Client: The target is an MqsA family antitoxin from Pseudomonadota, and the binder is a 94-residue minibinder. These are the two sequences.
Target: MKCPVCGAADLVHDTRDVPYAYKGETILIKHVTGEFCSSCSESVLDLAESDRVMKEMREFSKRVGAPRQL
Starting binder: SREREEAREILARFFREVEEELGMDEDERQYFSIGGGNAALNMLRRGYSLDSIREGMREAFLEAFEMFGRPDPEELAERVVEKFDRYLEEIRRR

Modelled complex:
Amino acid sequence: MKCPVCGAADLVHDTRDVPYAYKGETILIKHVTGEFCSSCSESVLDLAESDRVMKEMREFSKRVGAPRQL
Amino acid sequence: SREREEAREILARFFREVEEELGMDEDERQYFSIGGGNAALNMLRRGYSLDSIREGMREAFLEAFEMFGRPDPEELAERVVEKFDRYLEEIRRR
């Protein structure tokens, strides 16, 4: 499957730790399984994995950026 | 499969255009790409209706814009979703 962003490289199925930064703080999101572009760093995750990764990013961002509480 | 690859390319153009128009930094772009881009692509793969994808994307845009402190995030999300409609129409034609 070709990378949808660059079109030049195939996606590679892999499991990697993905760094995420928010307001100067960094977390390492562990064991992200998905399709990764070998050329442009884009990733394609299935629904369950993207939901898990998004939750981790959201929870981290809220912790770093509190005071947006509702 | 080839039709699904074309849909992925169309979605990638949409997300890149939004990232450029709004001047997203790398942190916001990463969140937007994973939260929005992968969700839309997976909903397409699973046969969700375009209307359902549109509504899911609106909610994701709103949350991201609020998290990253965009002014008027609800209005911004509506504007971005209107842009998304053009890309959904392109996908539907294929």
Which part of the target is the site?

Consultant: It combines three stretches of the target. One is the loop residues Met1, Pro4 and Val5; another is the strand residues Val18 to Tyr22, with Lys23 beside them. The third runs from the loop at Glu42 to Asp46 into a helix, where Leu47, Ser50, Val53, Met54, Met57, Arg58 and Ser61 take part. Nobody has measured binding here: the structures and the outcomes are all computed predictions. The starting binder, the first incumbent, has no reliably predicted position on the target.

Client: Is E66R, on helix 3 of the binder, a neutral change as far as binding goes?

Consultant: Yes, it is predicted to be neutral, and the starting design stays the incumbent. The swap turns a negative side chain into a positive one. Neither version is placed reliably on the target, so the contacts can't say why the reversal makes no difference.

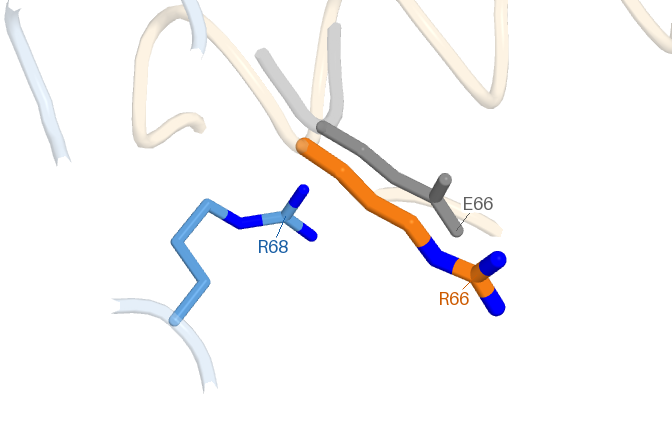
E66R in close-up, with the old side chain in gray, the new one in orange and target residue Arg68 in blue. In every panel, a dashed line is a polar contact in that particular model; the text goes by what most predictions agree on, which may be fewer bonds.

Client: I wonder if you could help me understand the effect of I34L, on helix 2, together with A60P, on helix 3, on how well the binder recognises the target.

Consultant: Recognition is predicted to look essentially the same, so neither swap is kept. Leu34 is as nonpolar as Ile34, whereas proline usually strains a helix. The docked position is still unsettled, so there may be little for either swap to disturb.

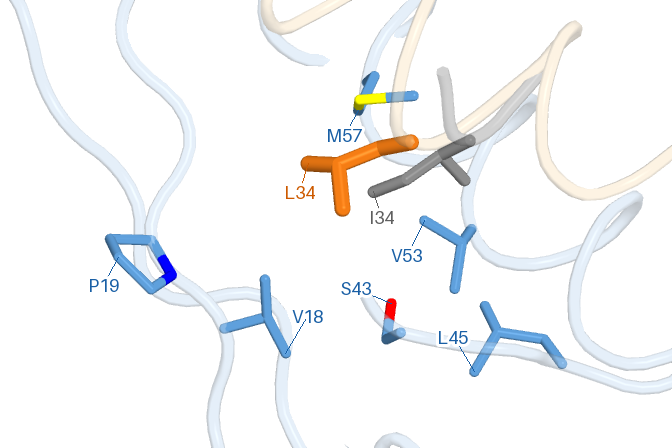
I34L in close-up, with target residues Val18, Pro19, Ser43, Leu45, Val53 and Met57.

Client: Explain how E5Y, on helix 1, and Y31E, on helix 2, change binding to the target.

Consultant: Together they are predicted to erode it, and the incumbent stands. Position 5 trades a negative charge for an aromatic ring, and position 31 does the opposite. Losing the ring at 31 may be what hurts, but no contacts can be read and the two swaps aren't separated.

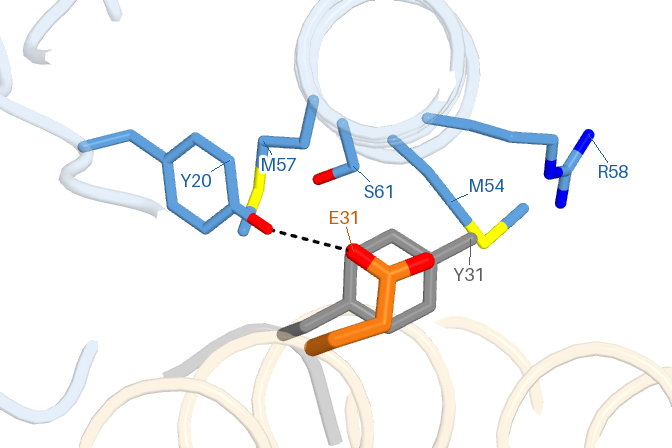
Y31E in close-up, with target residues Tyr20, Met54, Met57, Arg58 and Ser61.

Client: Is the pair N42K, on helix 2, and E63Q, on helix 3, a neutral change as far as binding goes?

Consultant: No, it is predicted to be detrimental, and the incumbent is unchanged. Lys42 brings a positive charge where Asn42 was neutral, and Gln63 gives up the negative charge of Glu63. With no dependable pose before or after, the contacts can't explain the loss or say which swap causes it.

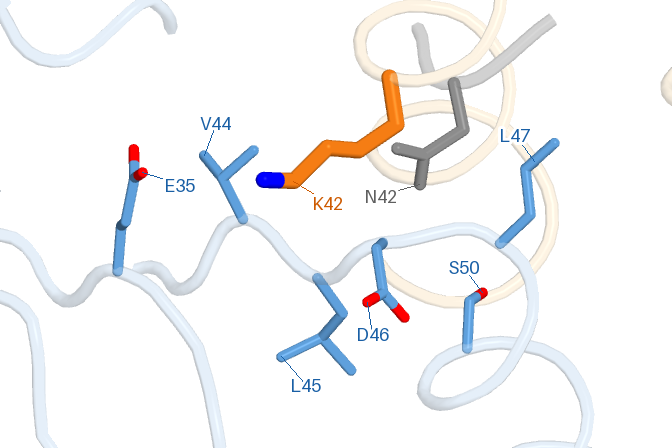
N42K in close-up, with target residues Glu35, Val44, Leu45, Asp46, Leu47 and Ser50.

Client: I wonder if you could help me understand the effect of Y31R and E66K on how well the binder recognises the target.

Consultant: Recognition is predicted to suffer, and neither swap is kept. Tyr31 again gives way to a charged residue, as it did in Y31E, and again the variant does worse. Since E66R alone looked neutral, position 31 is the likelier culprit. That is only an inference, because Lys66 is untested alone and no contacts can be read.

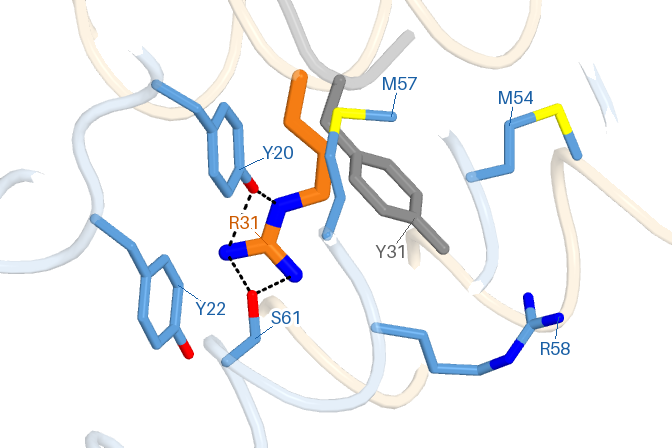
Y31R in close-up, with target residues Tyr20, Tyr22, Met54, Met57, Arg58 and Ser61.

Client: Explain how R8M, on helix 1, G37F, on helix 2, and Y87H, on helix 4, change binding to the target.

Consultant: Together they are predicted to boost it, and all three enter the incumbent. The binder now has a readable position. Met8 rests against the target's Met1 and Pro4, and Phe37 also covers Pro4, while His87 has no lasting contact. Nonpolar side chains plausibly suit this nonpolar patch, though the credit can't be divided among the three swaps.

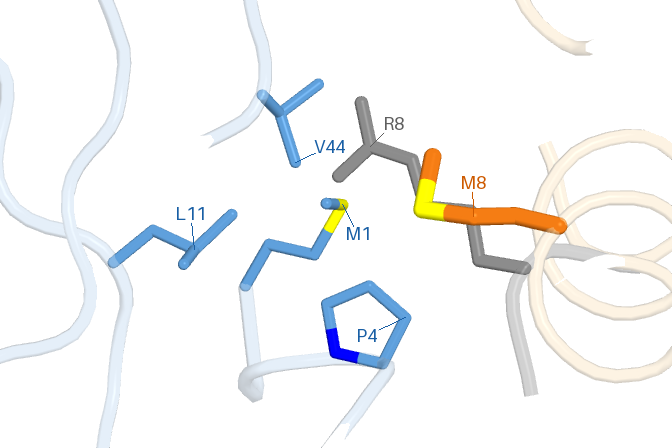
R8M in close-up, with target residues Met1, Pro4, Leu11 and Val44.

Client: Is the helix 2 pair R29L and N38L a neutral change as far as binding goes?

Consultant: No, it is predicted to be strongly detrimental, and the incumbent stays. Its Asn38 side chain hydrogen-bonds to the backbone of the target's Ser43 and Leu45 and lies against Val44 and Leu45. Arg29 only grazes Glu42. The variant has no dependable pose. Leucine can't form Asn38's hydrogen bonds, which probably matters, but the two swaps come together.

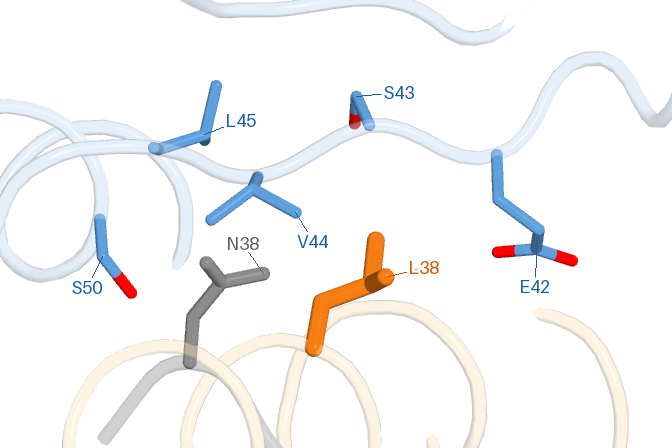
N38L in close-up, with target residues Glu42, Ser43, Val44, Leu45 and Ser50.

Client: I wonder if you could help me understand the effect of I34E, N38D and L41K, all on helix 2, on how well the binder recognises the target.

Consultant: Recognition is predicted to suffer badly, and none of the three is kept. In the incumbent, Ile34 sits against the target's Val53 and Met57, Asn38 holds the hydrogen bonds just described, and Leu41 lightly brushes Val44. The variant's pose is no longer reliable. Putting charges beside nonpolar target residues is a likely cost, though no single swap can be blamed.

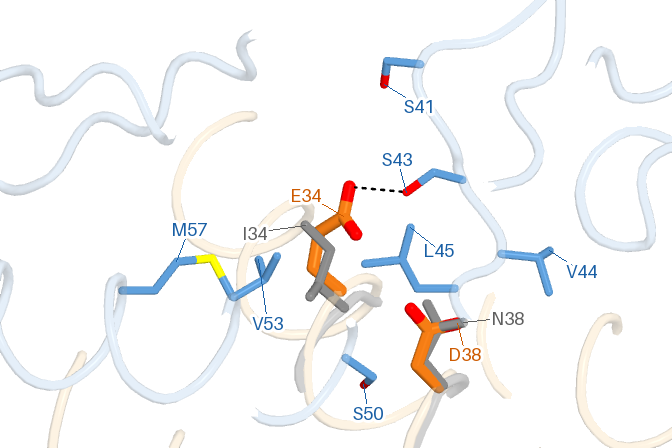
N38D and I34E in close-up, with target residues Ser41, Ser43, Val44, Leu45, Ser50, Val53 and Met57.

Client: Explain how R29A and R46L, both on helix 2, change binding to the target.

Consultant: They are predicted to leave it as is, so the incumbent keeps both arginines. Arg29 makes only marginal contact with the target's Glu42, and Ala29 makes none that lasts. Arg46 and Leu46 both cover Leu47, which suggests that this spot doesn't depend on a charge.

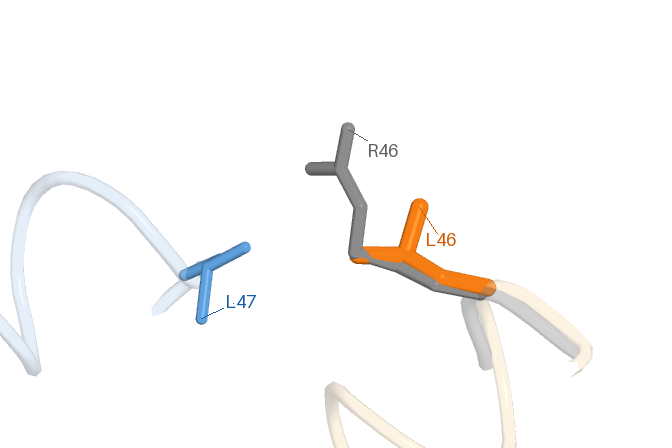
R46L in close-up, with target residue Leu47.

Client: Is Y31W, on helix 2, with F68L, on helix 3, a neutral change as far as binding goes?

Consultant: No, it is predicted to be detrimental, and the incumbent holds. Tyr31 touches the target's Tyr20, Met54 and Met57. Trp31 keeps Tyr20 and Met57, adds a hydrogen bond to Tyr20 and reaches Arg58, but loses Met54. Phe68 and Leu68 both lie on Tyr22. Elsewhere, the binder's Phe37 gains Val5, while Met8 leaves Pro4 and Met67 leaves Tyr22. Those lost nonpolar contacts may outweigh the gains.

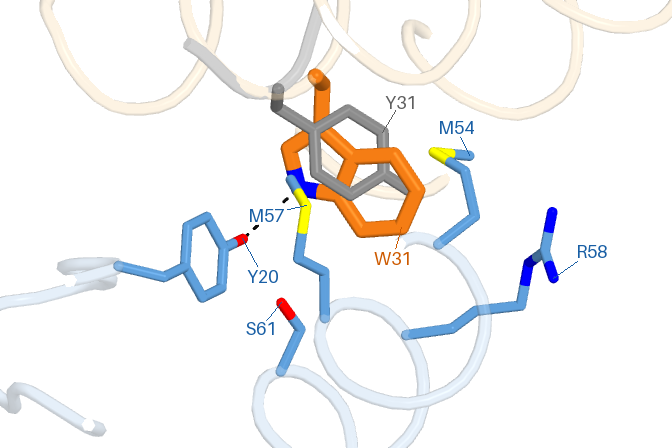
Y31W in close-up, with target residues Tyr20, Met54, Met57, Arg58 and Ser61.

Client: I wonder if you could help me understand the effect of R16K, on helix 1, on how well the binder recognises the target.

Consultant: Recognition is predicted to improve, and Lys16 joins the incumbent. The positive charge is kept, and either residue just skims the target's Val5, so the local contact doesn't explain the gain. Elsewhere, the binder's Gln30 now meets Met57 and Ile34 meets Met54. Less helpfully, Glu19 comes near Glu42, which is also negative. A small shift in the pose may be responsible.

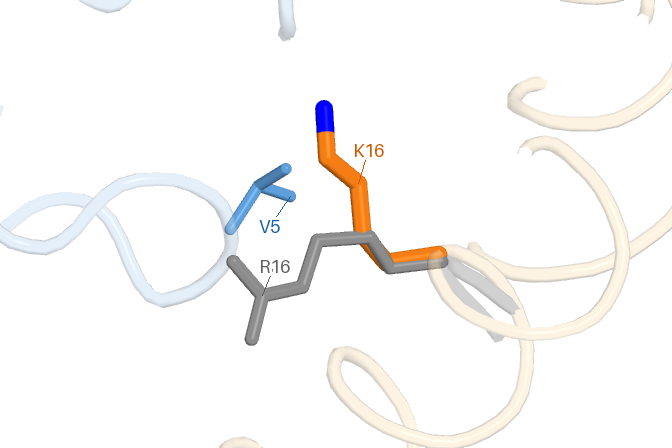
R16K in close-up, with target residue Val5.

Client: Explain how M43P, on helix 2, changes binding to the target.

Consultant: It is predicted to erode it, and Met43 stays in the incumbent. Neither residue has a lasting contact with the target. Proline tends to disrupt a helix, so the harm may be indirect. The binder's Gln30 loses Met57, and Ile34 loses Val53 and Met54, although Asn38 gains Val44 and Leu45.

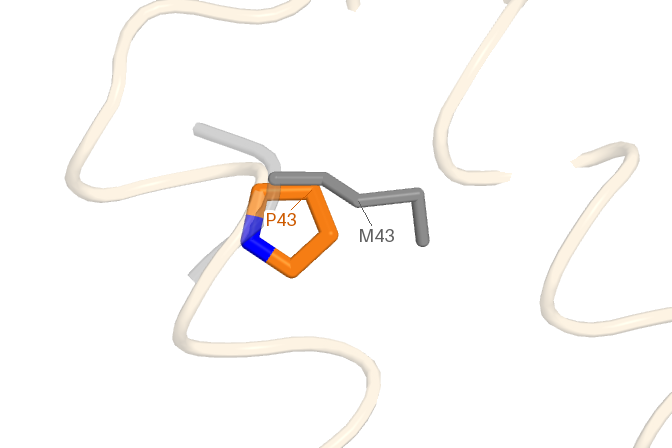
M43P in close-up, with no target residue near enough to be drawn.

Client: Is the helix 2 pair R29G and N42Q a neutral change as far as binding goes?

Consultant: No, it is predicted to be strongly detrimental, and the incumbent is unchanged. There, Arg29 hydrogen-bonds to the target's Ser41 and forms a salt bridge with Glu42; Gly29 does neither. Asn42's side chain hydrogen-bonds to the backbone of Leu45 and Leu47 and also to Ser50. Gln42 keeps only the Leu45 bond, though it still lies on Asp46 and Leu47. Elsewhere, Gln30 loses Met57 and Ile34 loses Met54, while Asn38 gains Leu45 and Glu63 gains Arg58. The lost polar contacts probably matter, but their shares are unknown.

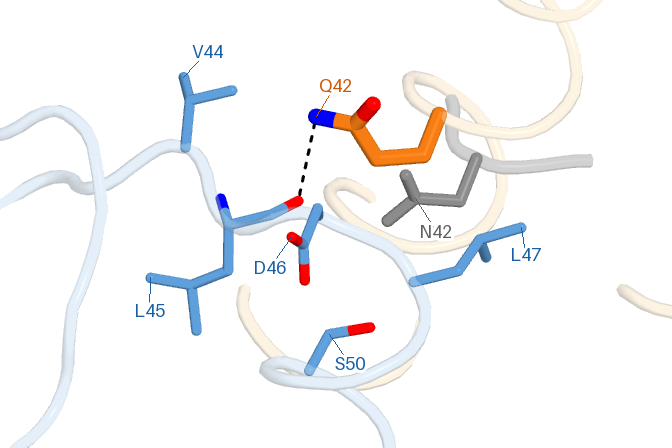
N42Q in close-up, with target residues Val44, Leu45, Asp46, Leu47 and Ser50.

Client: I wonder if you could help me understand the effect of R4L, on helix 1, and G36L, on helix 2, on how well the binder recognises the target.

Consultant: Recognition is predicted to improve, and both swaps enter the incumbent. Leu36 rests on the target's Met54, a nonpolar match that Gly36 couldn't offer. Position 4 has no lasting contact before or after. Elsewhere, Glu5 gains Met1, Glu9 gains Pro4, Asn38 gains Val44, and Glu19 is no longer close to Glu42. Against that, Arg29 loses its bond to Ser41 and Gln30 loses Met57. Leu36 may well help, but it isn't isolated from Leu4.

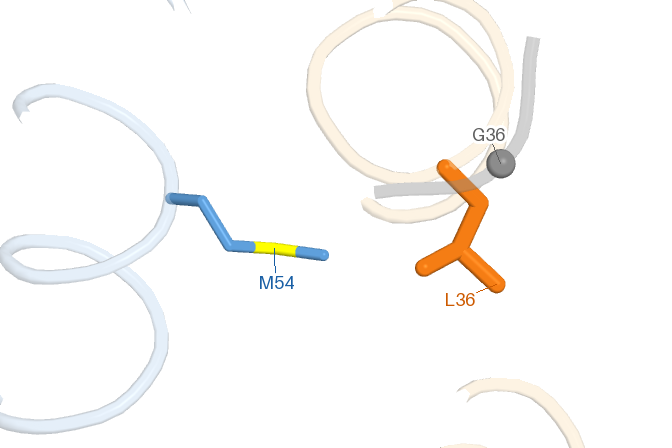
G36L in close-up, with target residue Met54.

Client: Explain how A60P, on helix 3 and this time on its own, changes binding to the target.

Consultant: It is predicted to erode it severely, so Ala60 stays in the incumbent. Neither residue touches the target steadily, so the damage is probably to the helix itself, which proline tends to break. The binder's Glu5 loses Met1, and both Glu9 and Ala12 lose Pro4, while Phe37 gains Val5 and Leu41 gains Val44. The same swap looked neutral beside I34L, but that was before the design had a settled pose.

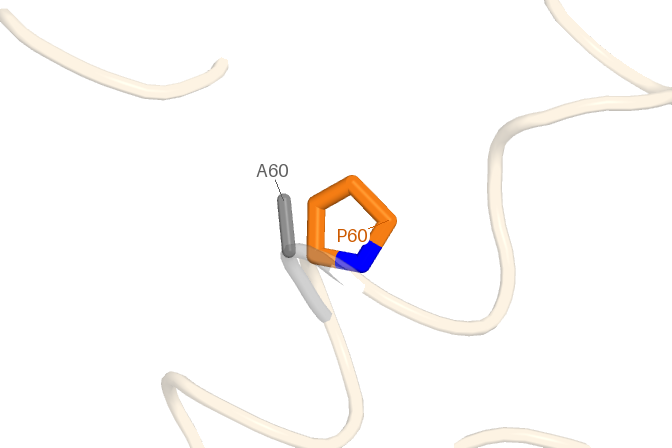
A60P in close-up, with no target residue near enough to be drawn.

Client: Is E9D, on helix 1, with N42L, on helix 2, a neutral change as far as binding goes?

Consultant: No, it is predicted to be strongly detrimental, and the incumbent remains. Its Glu9 lies against the target's Pro4, and Asn42 bonds to the backbone of Leu45 and Leu47 while covering Asp46 and Leu47. The variant has no trustworthy pose. Leu42 can't make those hydrogen bonds, a likely cause, though the shorter Asp9 could contribute.

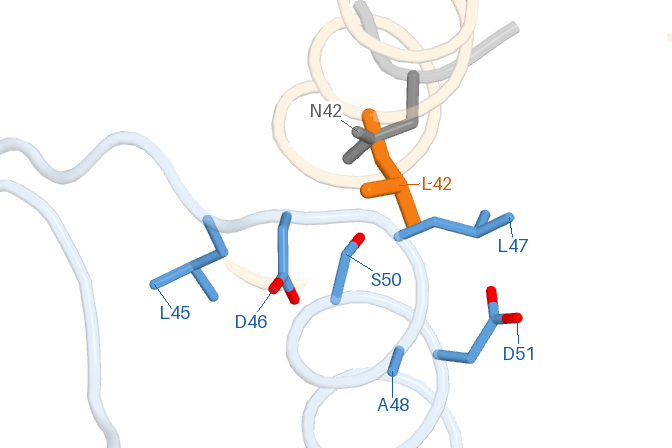
N42L in close-up, laid onto the earlier design's pose, with target residues Leu45, Asp46, Leu47, Ala48, Ser50 and Asp51.

Client: I wonder if you could help me understand the effect of I34L and L36G, both on helix 2, on how well the binder recognises the target.

Consultant: Recognition is predicted to suffer, and the incumbent keeps Ile34 and Leu36. Leu34 holds on to the target's Met57 and adds Val53, which looks favourable. Gly36, however, has no side chain to cover Met54 and scarcely reaches it. That loss is the likelier cause, although the pair alone can't prove it.

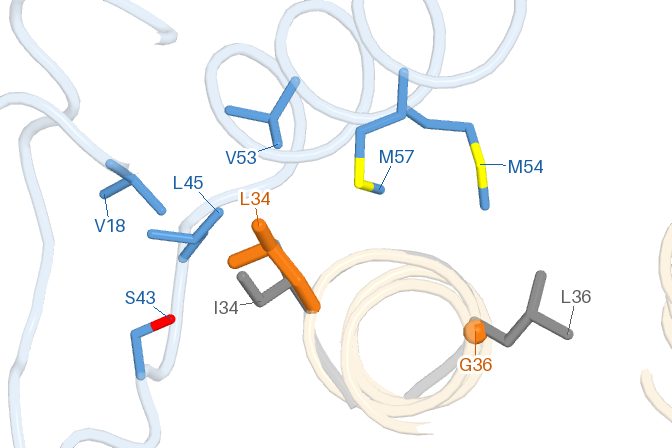
I34L and L36G in close-up, with target residues Val18, Ser43, Leu45, Val53, Met54 and Met57.

Client: Explain how I34L and E66R, on helices 2 and 3, change binding to the target.

Consultant: They are predicted to boost it, and both enter the incumbent. Leu34 again touches the target's Val53 as well as Met57, this time with Leu36 still in place. Position 66 has no lasting contact either way, and Gln30 loses Tyr20. The wider nonpolar contact at 34 may explain the gain, but Arg66 could share the credit.

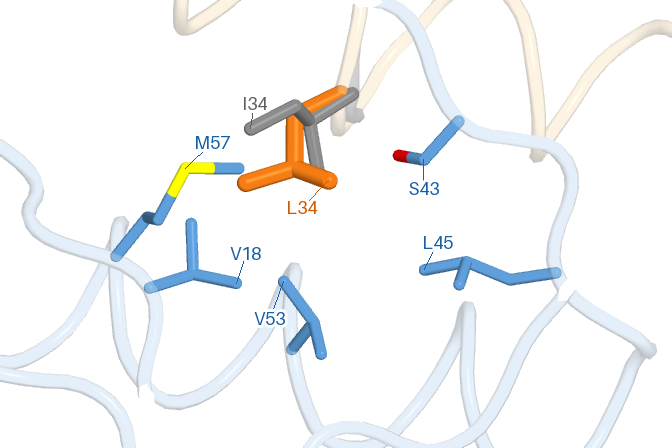
I34L in close-up, with target residues Val18, Ser43, Leu45, Val53 and Met57.

Client: Is V80M, on helix 4, a neutral change as far as binding goes?

Consultant: No, it is predicted to be detrimental, and Val80 stays. Neither residue contacts the target steadily. Elsewhere, the binder's Glu5 loses Met1 and Asn38 loses Val44, while Leu41 gains Val44. The contacts show these shifts but not why a nonpolar-for-nonpolar swap causes them.

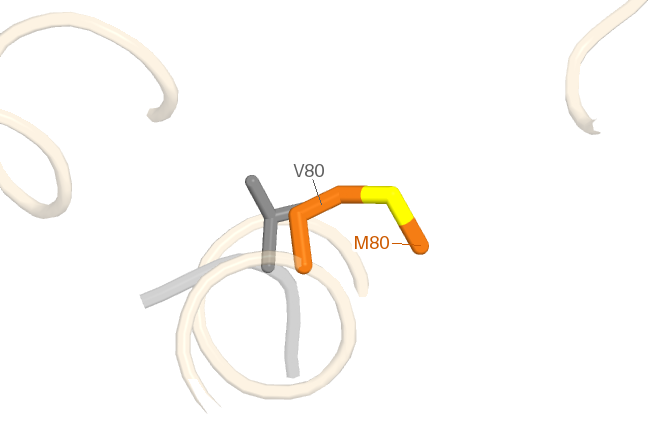
V80M in close-up, with no target residue near enough to be drawn.

Client: Which design is best overall?

Consultant: It is the incumbent that took in I34L and E66R, which also carries R4L, R8M, R16K, G36L, G37F and Y87H. It is predicted to be far better than the starting design, with a confidently modelled interface.
Best design: SRELEEAMEILARFFKEVEEELGMDEDERQYFSLGLFNAALNMLRRGYSLDSIREGMREAFLEAFRMFGRPDPEELAERVVEKFDRHLEEIRRR

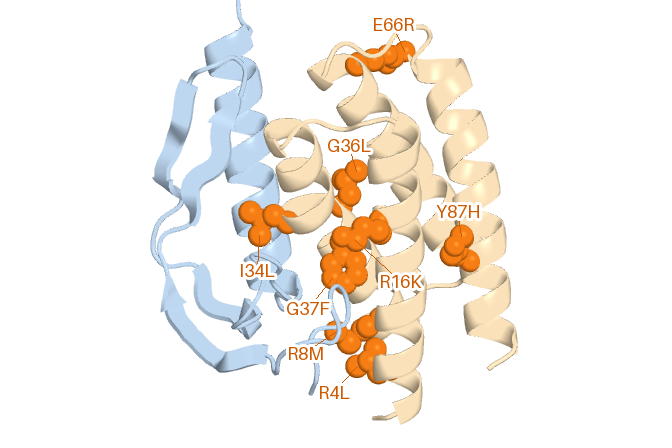
The whole final complex, with the target in pale blue, the binder in pale orange and the side chains that differ from the start as orange spheres.

Client: What does this target want from a binder?

Consultant: The predictions favor a helix 2 that does most of the work. Asn38 and Asn42 have side chains that hydrogen-bond to the target backbone from Ser43 to Leu47. Every replacement tried at either position fares worse, though always alongside other swaps, so keeping both asparagines is the safer choice. Position 31 favors tyrosine, against Tyr20, Met54, Met57 and Arg58; charged residues there do worse, as does tryptophan, again only in combinations.

Positions 34 and 36 favor nonpolar side chains, with leucine covering Val53 and Met57 from one and Met54 from the other. On helix 1, Met8 and Ala12 suit the nonpolar patch around Met1, Pro4 and Val5. On helix 3, Phe68 covers Tyr22, Met67 adds a backbone hydrogen bond to it, and Glu63 pairs with the oppositely charged Arg58.

Some positions are less clear. Arg29 forms a salt bridge with Glu42, yet alanine there, tested with R46L, looks neutral. Position 46 seems to accept arginine or leucine over Leu47. Phe37 arrived in a successful combination but has no listed contact in the final model, so its value is uncertain.

What to avoid is proline within helices 2 and 3, at positions 43 and 60, and charges facing the nonpolar surface around Val53 and Met57. Residues that never touch the target still deserve care, since V80M alone is predicted to weaken binding.